Q: The target is a HicB-like protein from Pasteurellaceae.

Target sequence: MATKQQPNIIYIDHYPAIVSYVPELKMFRGKFLNTTGYCDFIADSVVGLYQEGKISLDEYLADCRENGIVAFEQEKQKTFTLRYDETLSELVTQQAKARGISINHLIIEAIEQHLAQRL

Starting nanobody, numbered sequentially along the chain: QVQLVESGGGLVQAGGSLRLSCAASGRTSSTNSMAWFRQAPGKEREFVAAVLRGSRTIYADSVKGRFTISRDNAKNTVFLQMNSLKPEDTAVYYCAAGRGYQPVIEPEEVAYWGQGTQVTVSS

Modelled complex:
């Protein structure tokens, strides 16, 4: 496996984790995303990463359940000003109304659909 | 809040052994990974060994086979048995603890540091 400085994403039980190589230890490290606590794992092989990640995830979720802790952070909202011309604004408004959703929801959905195409 | 107190350092001849202890106190139920780091004069603090959740262990290459980390969960104490000591093992040894289930292998990941204990290995 080629050594990289940048993290990679893997999925364990459909949960994403960022993986990086730790050269000083000759090991791979994973960290599950968006956890409220720390749910990390480490292994010396790719197969080991999936094994250790599954163990860490299962223990983390069980501990959260037992202690009444929400395992994943609530989605943090970001805001910014979106500027677009009046013609687009009318179309966005009409489409949001036709679907019974907010303009904010329609835009988020469009972004999510666009990003899914580029995976 | 977690407080870490190291003990067991000292002066030893090359080839000798020392056993370091680190007692954790305070709210330790939220710390699952404990580690030892060391810092030699003029060098950066470096990872030595860690014990993770489920008693799994990790060692830096330079100490593998010579050092053994262990943990007494009932007493919230971690130990570092150092055998076949070399002059290059001379350093201040620090106990470290992370938050939750995070493996503590980088100094930036450490949530709590001990004060350190000096280990000096003479030739």

A: Every structure and binding effect here is a computed prediction rather than a measurement.

Q: What does R99→V + Q102→H, in the binder's CDR3, do?

A: This mutant scores about level with the starting design. Neither has a reliable pose on the target, so there are no contacts to compare. The starting design remains the template, meaning the best design so far, on which each mutant is built.

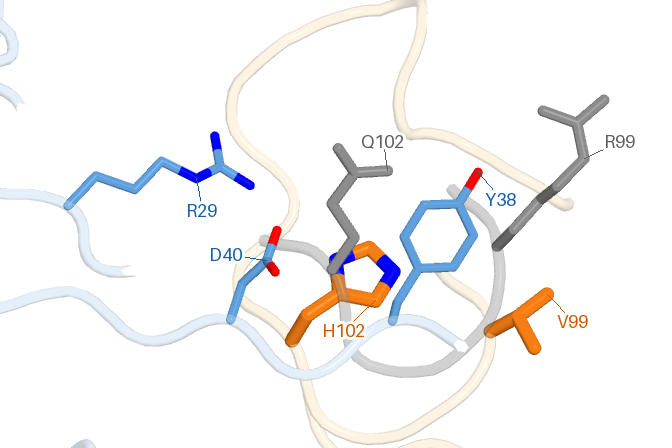
R99→V + Q102→H near target R29, Y38 and D40, with old side chains in gray, new ones in orange and target residues in blue. In every panel, a dashed line is a polar contact in that particular model; the description keeps to bonds found in a majority of the models.

Q: What about R99→P + P103→T in the same loop?

A: It is predicted to bind better and becomes the template. A well-defined pose emerges: binder P99 rests against target Y38, while binder T103 makes backbone hydrogen bonds to target R29 and D40 and a further hydrogen bond to D40. Unlike proline, threonine has a backbone NH and a hydroxyl, which may suit these polar strand residues, though either replacement could drive the gain.

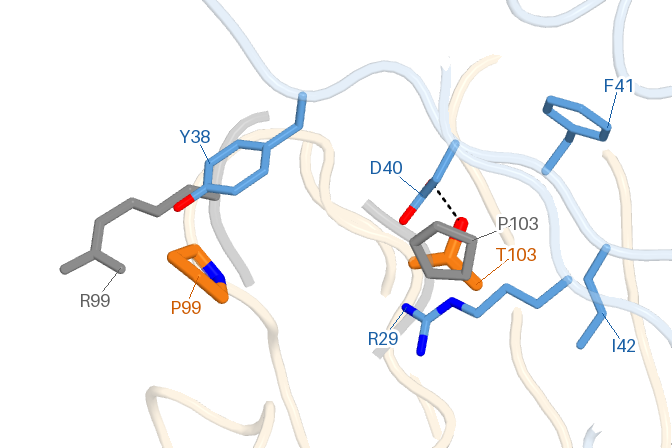
R99→P + P103→T with target R29, Y38, D40, F41 and I42.

Q: How does Q102→R + E106→D, both in CDR3, fare?

A: It scores below the template. Binder R102 lies against target Y38 as the glutamine does, but puts a positive charge near target R29. Binder D106 escapes the glutamate's proximity to target E24 and makes no lasting contact, and binder R53 gains a salt bridge to target E59. Repulsion between the arginines may outweigh those benefits in this pose.

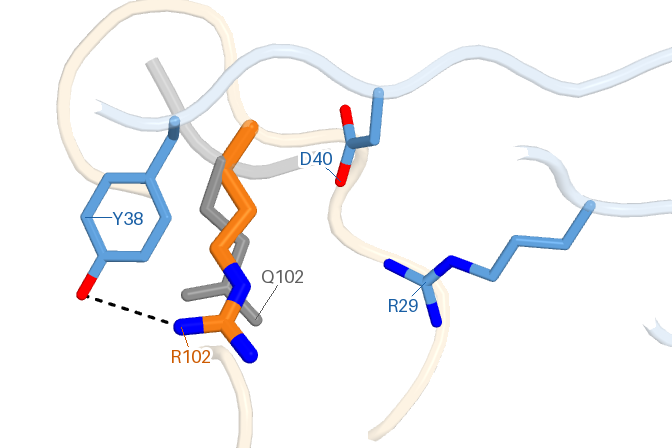
Q102→R beside target R29, Y38 and D40.

Q: And R53→H in CDR2 + T103→N in CDR3?

A: That mutant is predicted to bind far worse. In the template, binder R53 forms a salt bridge with target D63, and binder T103 hydrogen-bonds to target R29 and D40; the mutant has no dependable pose. Histidine is shorter and mostly uncharged, and asparagine places its polar groups differently from threonine, so either could be responsible.

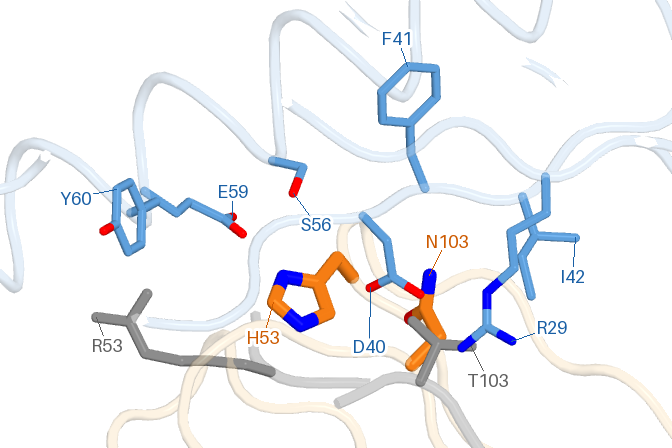
R53→H + T103→N among target R29, D40, F41, I42, S56, E59 and Y60.

Q: What happens with R56→P in CDR2 + T103→D in CDR3?

A: The pair is predicted to be severely damaging, and the pose becomes uncertain. The template's R56 forms salt bridges with E52 and E59 on a target helix and touches I55 there. Proline cannot supply that charge, while aspartate at binder position 103 would probably repel target D40, the threonine's hydrogen-bond partner.

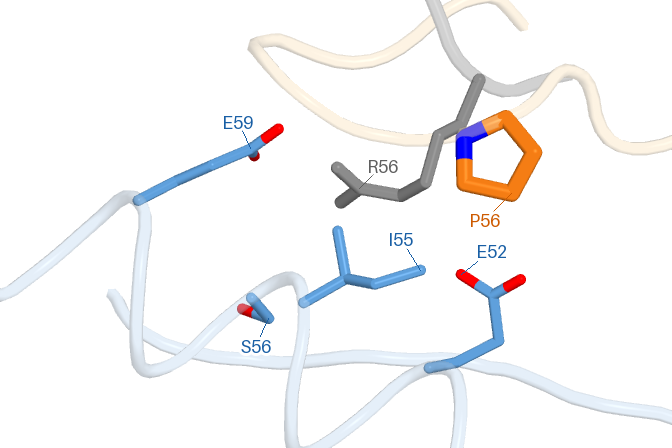
R56→P, with the mutant laid onto the template's pose, near target E52, I55, S56 and E59.

Q: What comes of Q102→G + T103→S in CDR3?

A: It is predicted to diminish binding. Glycine only grazes target Y38, which the glutamine packs against. Serine keeps a backbone hydrogen bond to target D40 and touches I42, but lacks the threonine's other hydrogen bonds. Salt bridges from binder R53 to target D63 and binder R56 to target E59 also disappear, although binder Y101 gains contact with target Y60. The smaller residues may hold the loop less firmly.

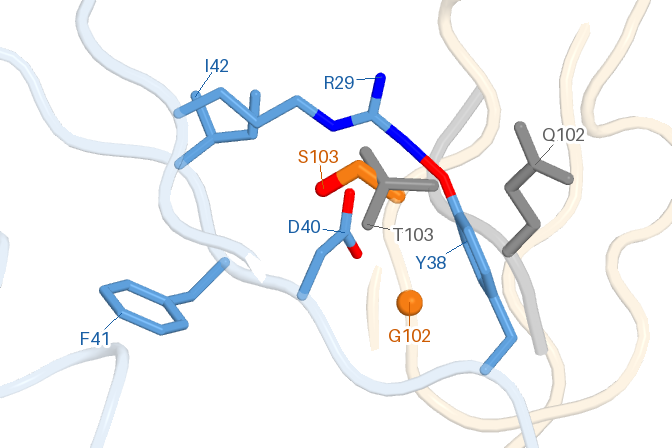
Q102→G + T103→S with target R29, Y38, D40, F41 and I42.

Q: How about R53→L + Y59→I, both in CDR2?

A: This mutant scores below the template and cannot be placed on the target with confidence. Binder Y59 has no stable target contact in the template, whereas binder R53 touches target E59 and pairs with D63. Losing a positive charge beside these acids is a plausible cause, though an indirect effect of Y59→I is possible.

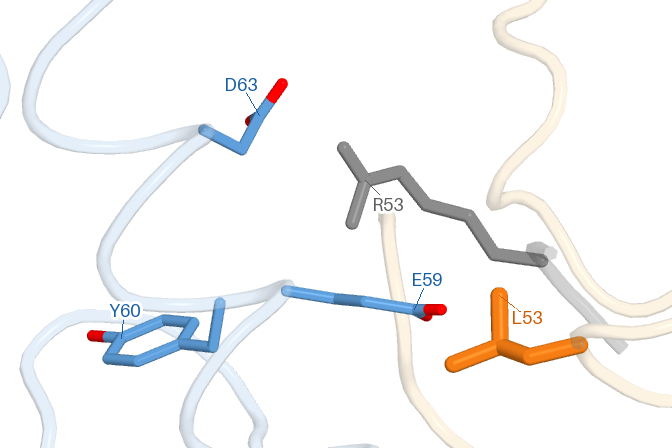
R53→L near target E59, Y60 and D63.

Q: What does S33→N in CDR1 + Q102→R in CDR3 do?

A: It is predicted to boost binding greatly, and both replacements enter the template. Binder position 33 makes no steady target contact before or after, and position 102 stays against target Y38. The pose shifts, however. Binder R53 gains a salt bridge to target E52, a hydrogen bond to its backbone and packing against I55, while giving up D63. Binder R56 loses its bridge to target E59, and binder T103 its backbone bond to target R29.

The new seating of R53 may explain the gain. Since Q102→R scores below the earlier template when paired with E106→D, arginine alone cannot be given the credit.

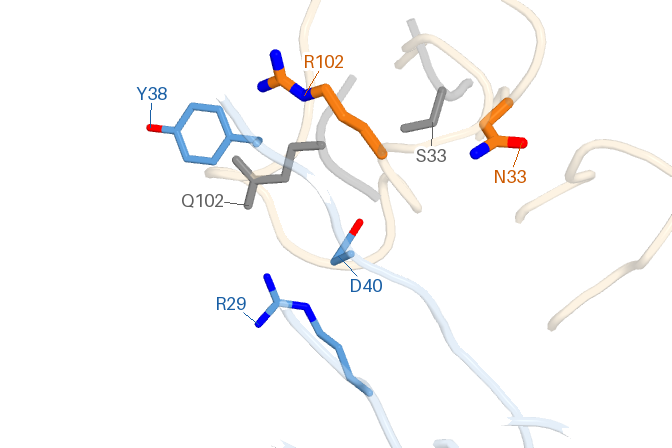
S33→N + Q102→R with target R29, Y38 and D40.

Q: And N32→S in CDR1 + E106→D in CDR3?

A: These are predicted to be tolerated, with no clear gain, so the template stays. Neither residue at binder position 32 engages the target steadily. Binder D106 forms a salt bridge with target R29, where the glutamate only packs, but binder E109 loses its packing against target R29 and D40. The effects may cancel.

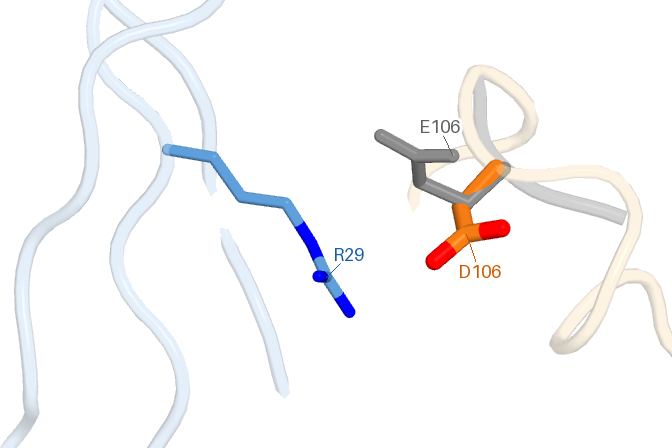
E106→D beside target R29.

Q: What about L52→M in CDR2 + E106→G in CDR3?

A: It scores far below the template. The leucine's faint contact with target I42 vanishes, as does the glutamate's packing against target R29. The binder changes position, and its R53 loses hold of target E52 and I55. Glycine may loosen CDR3, or methionine may disturb the neighboring arginine.

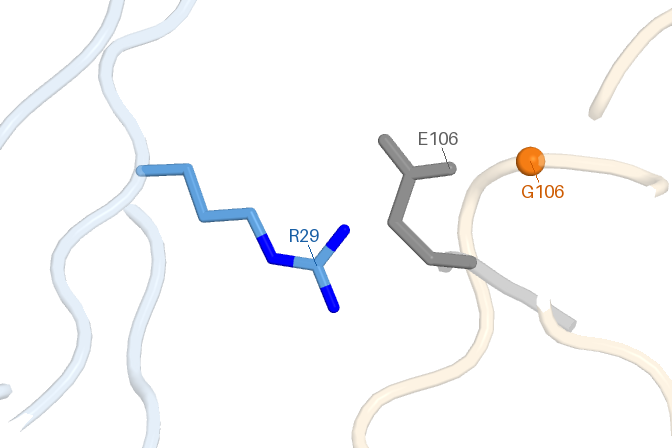
E106→G beside target R29.

Q: How does S55→D in CDR2 + E106→D in CDR3 turn out?

A: It is predicted to bind about as well as the template, which is kept. Binder position 55 has no lasting target contact with either side chain. Again binder D106 gains a salt bridge to target R29 while binder E109 loses packing against target R29 and D40, suggesting that the binder's acids compete for the same arginine.

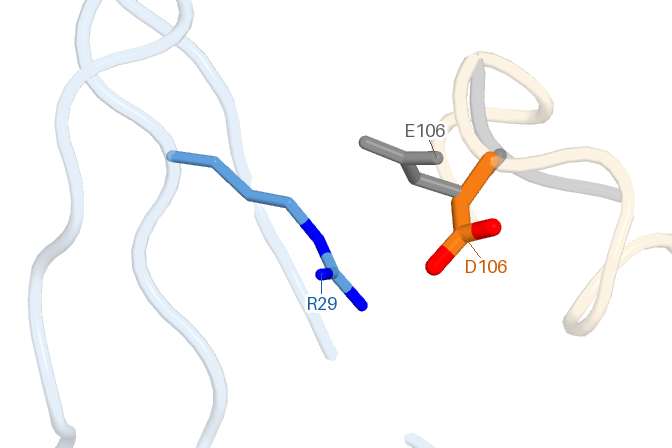
E106→D with target R29.

Q: What is the effect of R102→Y + I105→L in CDR3?

A: It is predicted to diminish binding sharply. Binder I105 nestles against target L25, R29 and I42, whereas leucine reaches only L25. The tyrosine trades the arginine's contact with target Y38 for packing against R29 and a backbone hydrogen bond to D40.

The pose moves, and despite some new contacts, binder Y101 loses its backbone-to-backbone bond with target D40, while binder R53 and R56 lose their bonds to the target backbone. Isoleucine's branching may fit this patch better, but the tyrosine could equally cause the rearrangement.

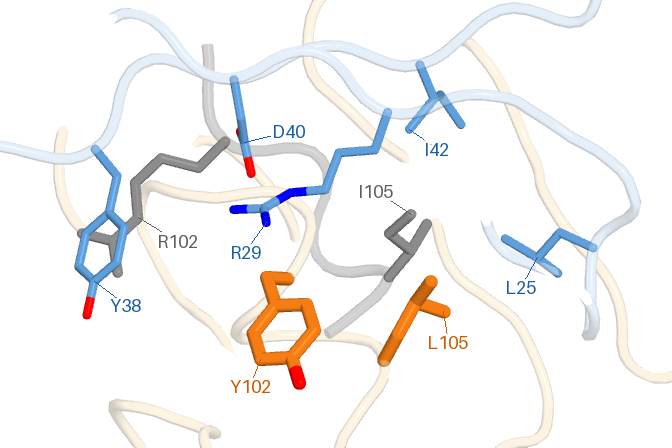
R102→Y + I105→L among target L25, R29, Y38, D40 and I42.

Q: And G100→R + E109→K, also in CDR3?

A: This mutant is predicted to bind worse. Binder E109 forms salt bridges with target R29 and K31, despite lying near D40; lysine retains only the contact with target Y38. Binder R100 gains a salt bridge to target E59, which glycine scarcely reaches, and binder E106 gains one to target R29. These apparently fail to offset a charge reversal facing basic residues.

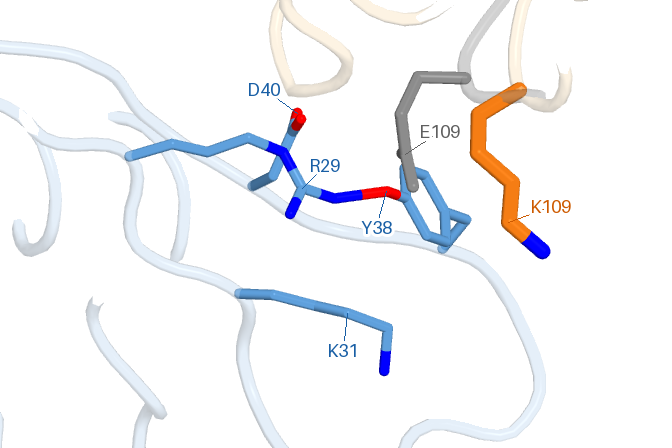
E109→K near target R29, K31, Y38 and D40.

Q: What does G100→F + I105→M do in that loop?

A: It scores far below the template. Phenylalanine makes fuller contact with target E59 than glycine does, but methionine keeps only target I42, losing L25 and R29. Binder E109 also loses packing, and binder R53 its bond to the backbone of target E52. This again hints that isoleucine's shape matters, although added bulk at position 100 could distort the loop.

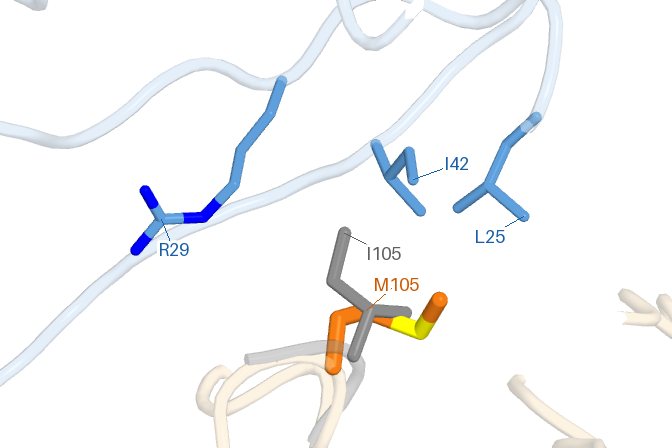
I105→M with target L25, R29 and I42.

Q: How about R53→K + R56→Q in CDR2?

A: The pair is predicted to be highly damaging. Lysine preserves the salt bridge to target E59 but none of the arginine's contacts with E52, I55 and S56. Glutamine still touches target E52, but lacks the salt bridge to it and the hydrogen bond to the backbone of target I42. Binder E109 also loses its bridge to target K31. Arginine's broad guanidinium group probably matters here because it combines charge with hydrogen bonding in several directions.

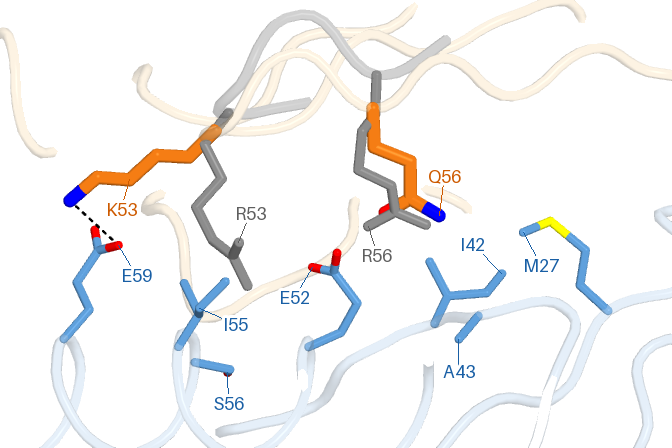
R53→K + R56→Q among target M27, I42, A43, E52, I55, S56 and E59.

Q: What happens with L52→H in CDR2 + Y101→K in CDR3?

A: It is predicted to bind much worse. Histidine, like leucine, merely brushes target I42. Binder Y101 pairs backbone to backbone with target D40, lies along S56, E59, Y60 and D63, and hydrogen-bonds to D63; lysine offers only a salt bridge to D63. The pose shifts, and binder R53 and R56 lose their bonds to the target backbone. A charge seems a poor substitute for the ring's broad packing, though histidine may contribute.

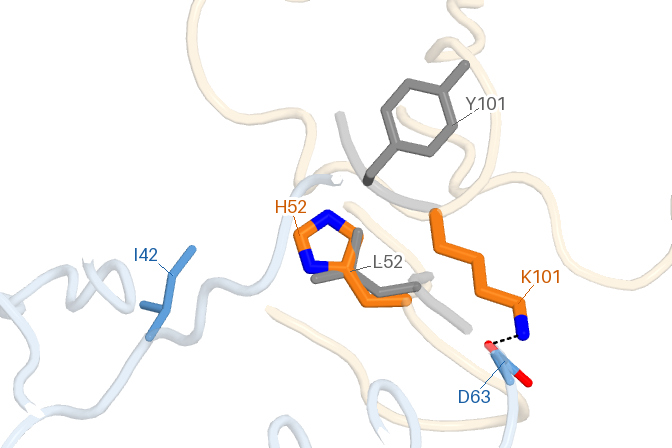
L52→H + Y101→K near target I42 and D63, with the old binder laid onto the new pose.

Q: Which design is best overall?

A: It is the template carrying S33→N + R99→P + Q102→R + P103→T, which is predicted to bind far better than the starting design and has a confidently modelled interface.

Final sequence: QVQLVESGGGLVQAGGSLRLSCAASGRTSSTNNMAWFRQAPGKEREFVAAVLRGSRTIYADSVKGRFTISRDNAKNTVFLQMNSLKPEDTAVYYCAAGPGYRTVIEPEEVAYWGQGTQVTVSS

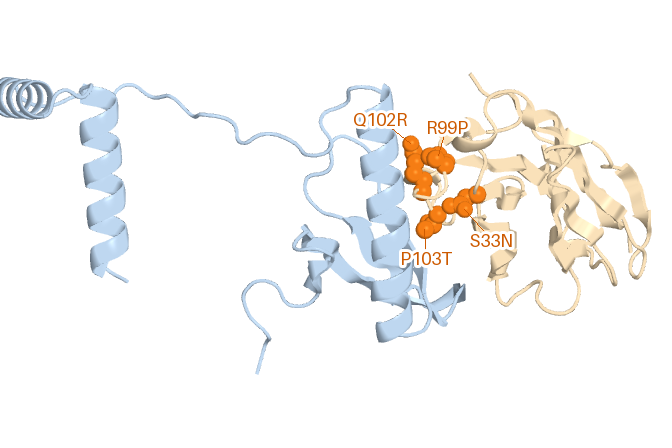
The whole final complex, with the target in pale blue, the binder in pale orange and side chains that differ from the start as orange spheres.

Q: What does this target want from a binder?

A: The predictions favor arginines at binder positions 53 and 56, facing the acidic target helix around E52. In CDR3, they favor tyrosine at 101 to span that helix and target D40, threonine at 103 to hydrogen-bond with D40, isoleucine at 105 against target L25, R29 and I42, and glutamate at 109 to pair with target R29 and K31. Binder N33 and R102 are favored as a pair, and P99 alongside T103.

In the model, binder F47 and I58 add hydrophobic contact around target L25, and binder D61 pairs with target K26, though no mutant tests them. Binder positions 32 and 55 tolerate the replacements tried, and 106 accepts either acid in the final pose.

The predictions argue against removing the CDR2 arginines, reversing the charge at 109, putting glycine at 102 or 106, or replacing Y101, T103 or I105, even conservatively where that is tried. Because every mutant changes two positions, each single-residue preference remains an inference.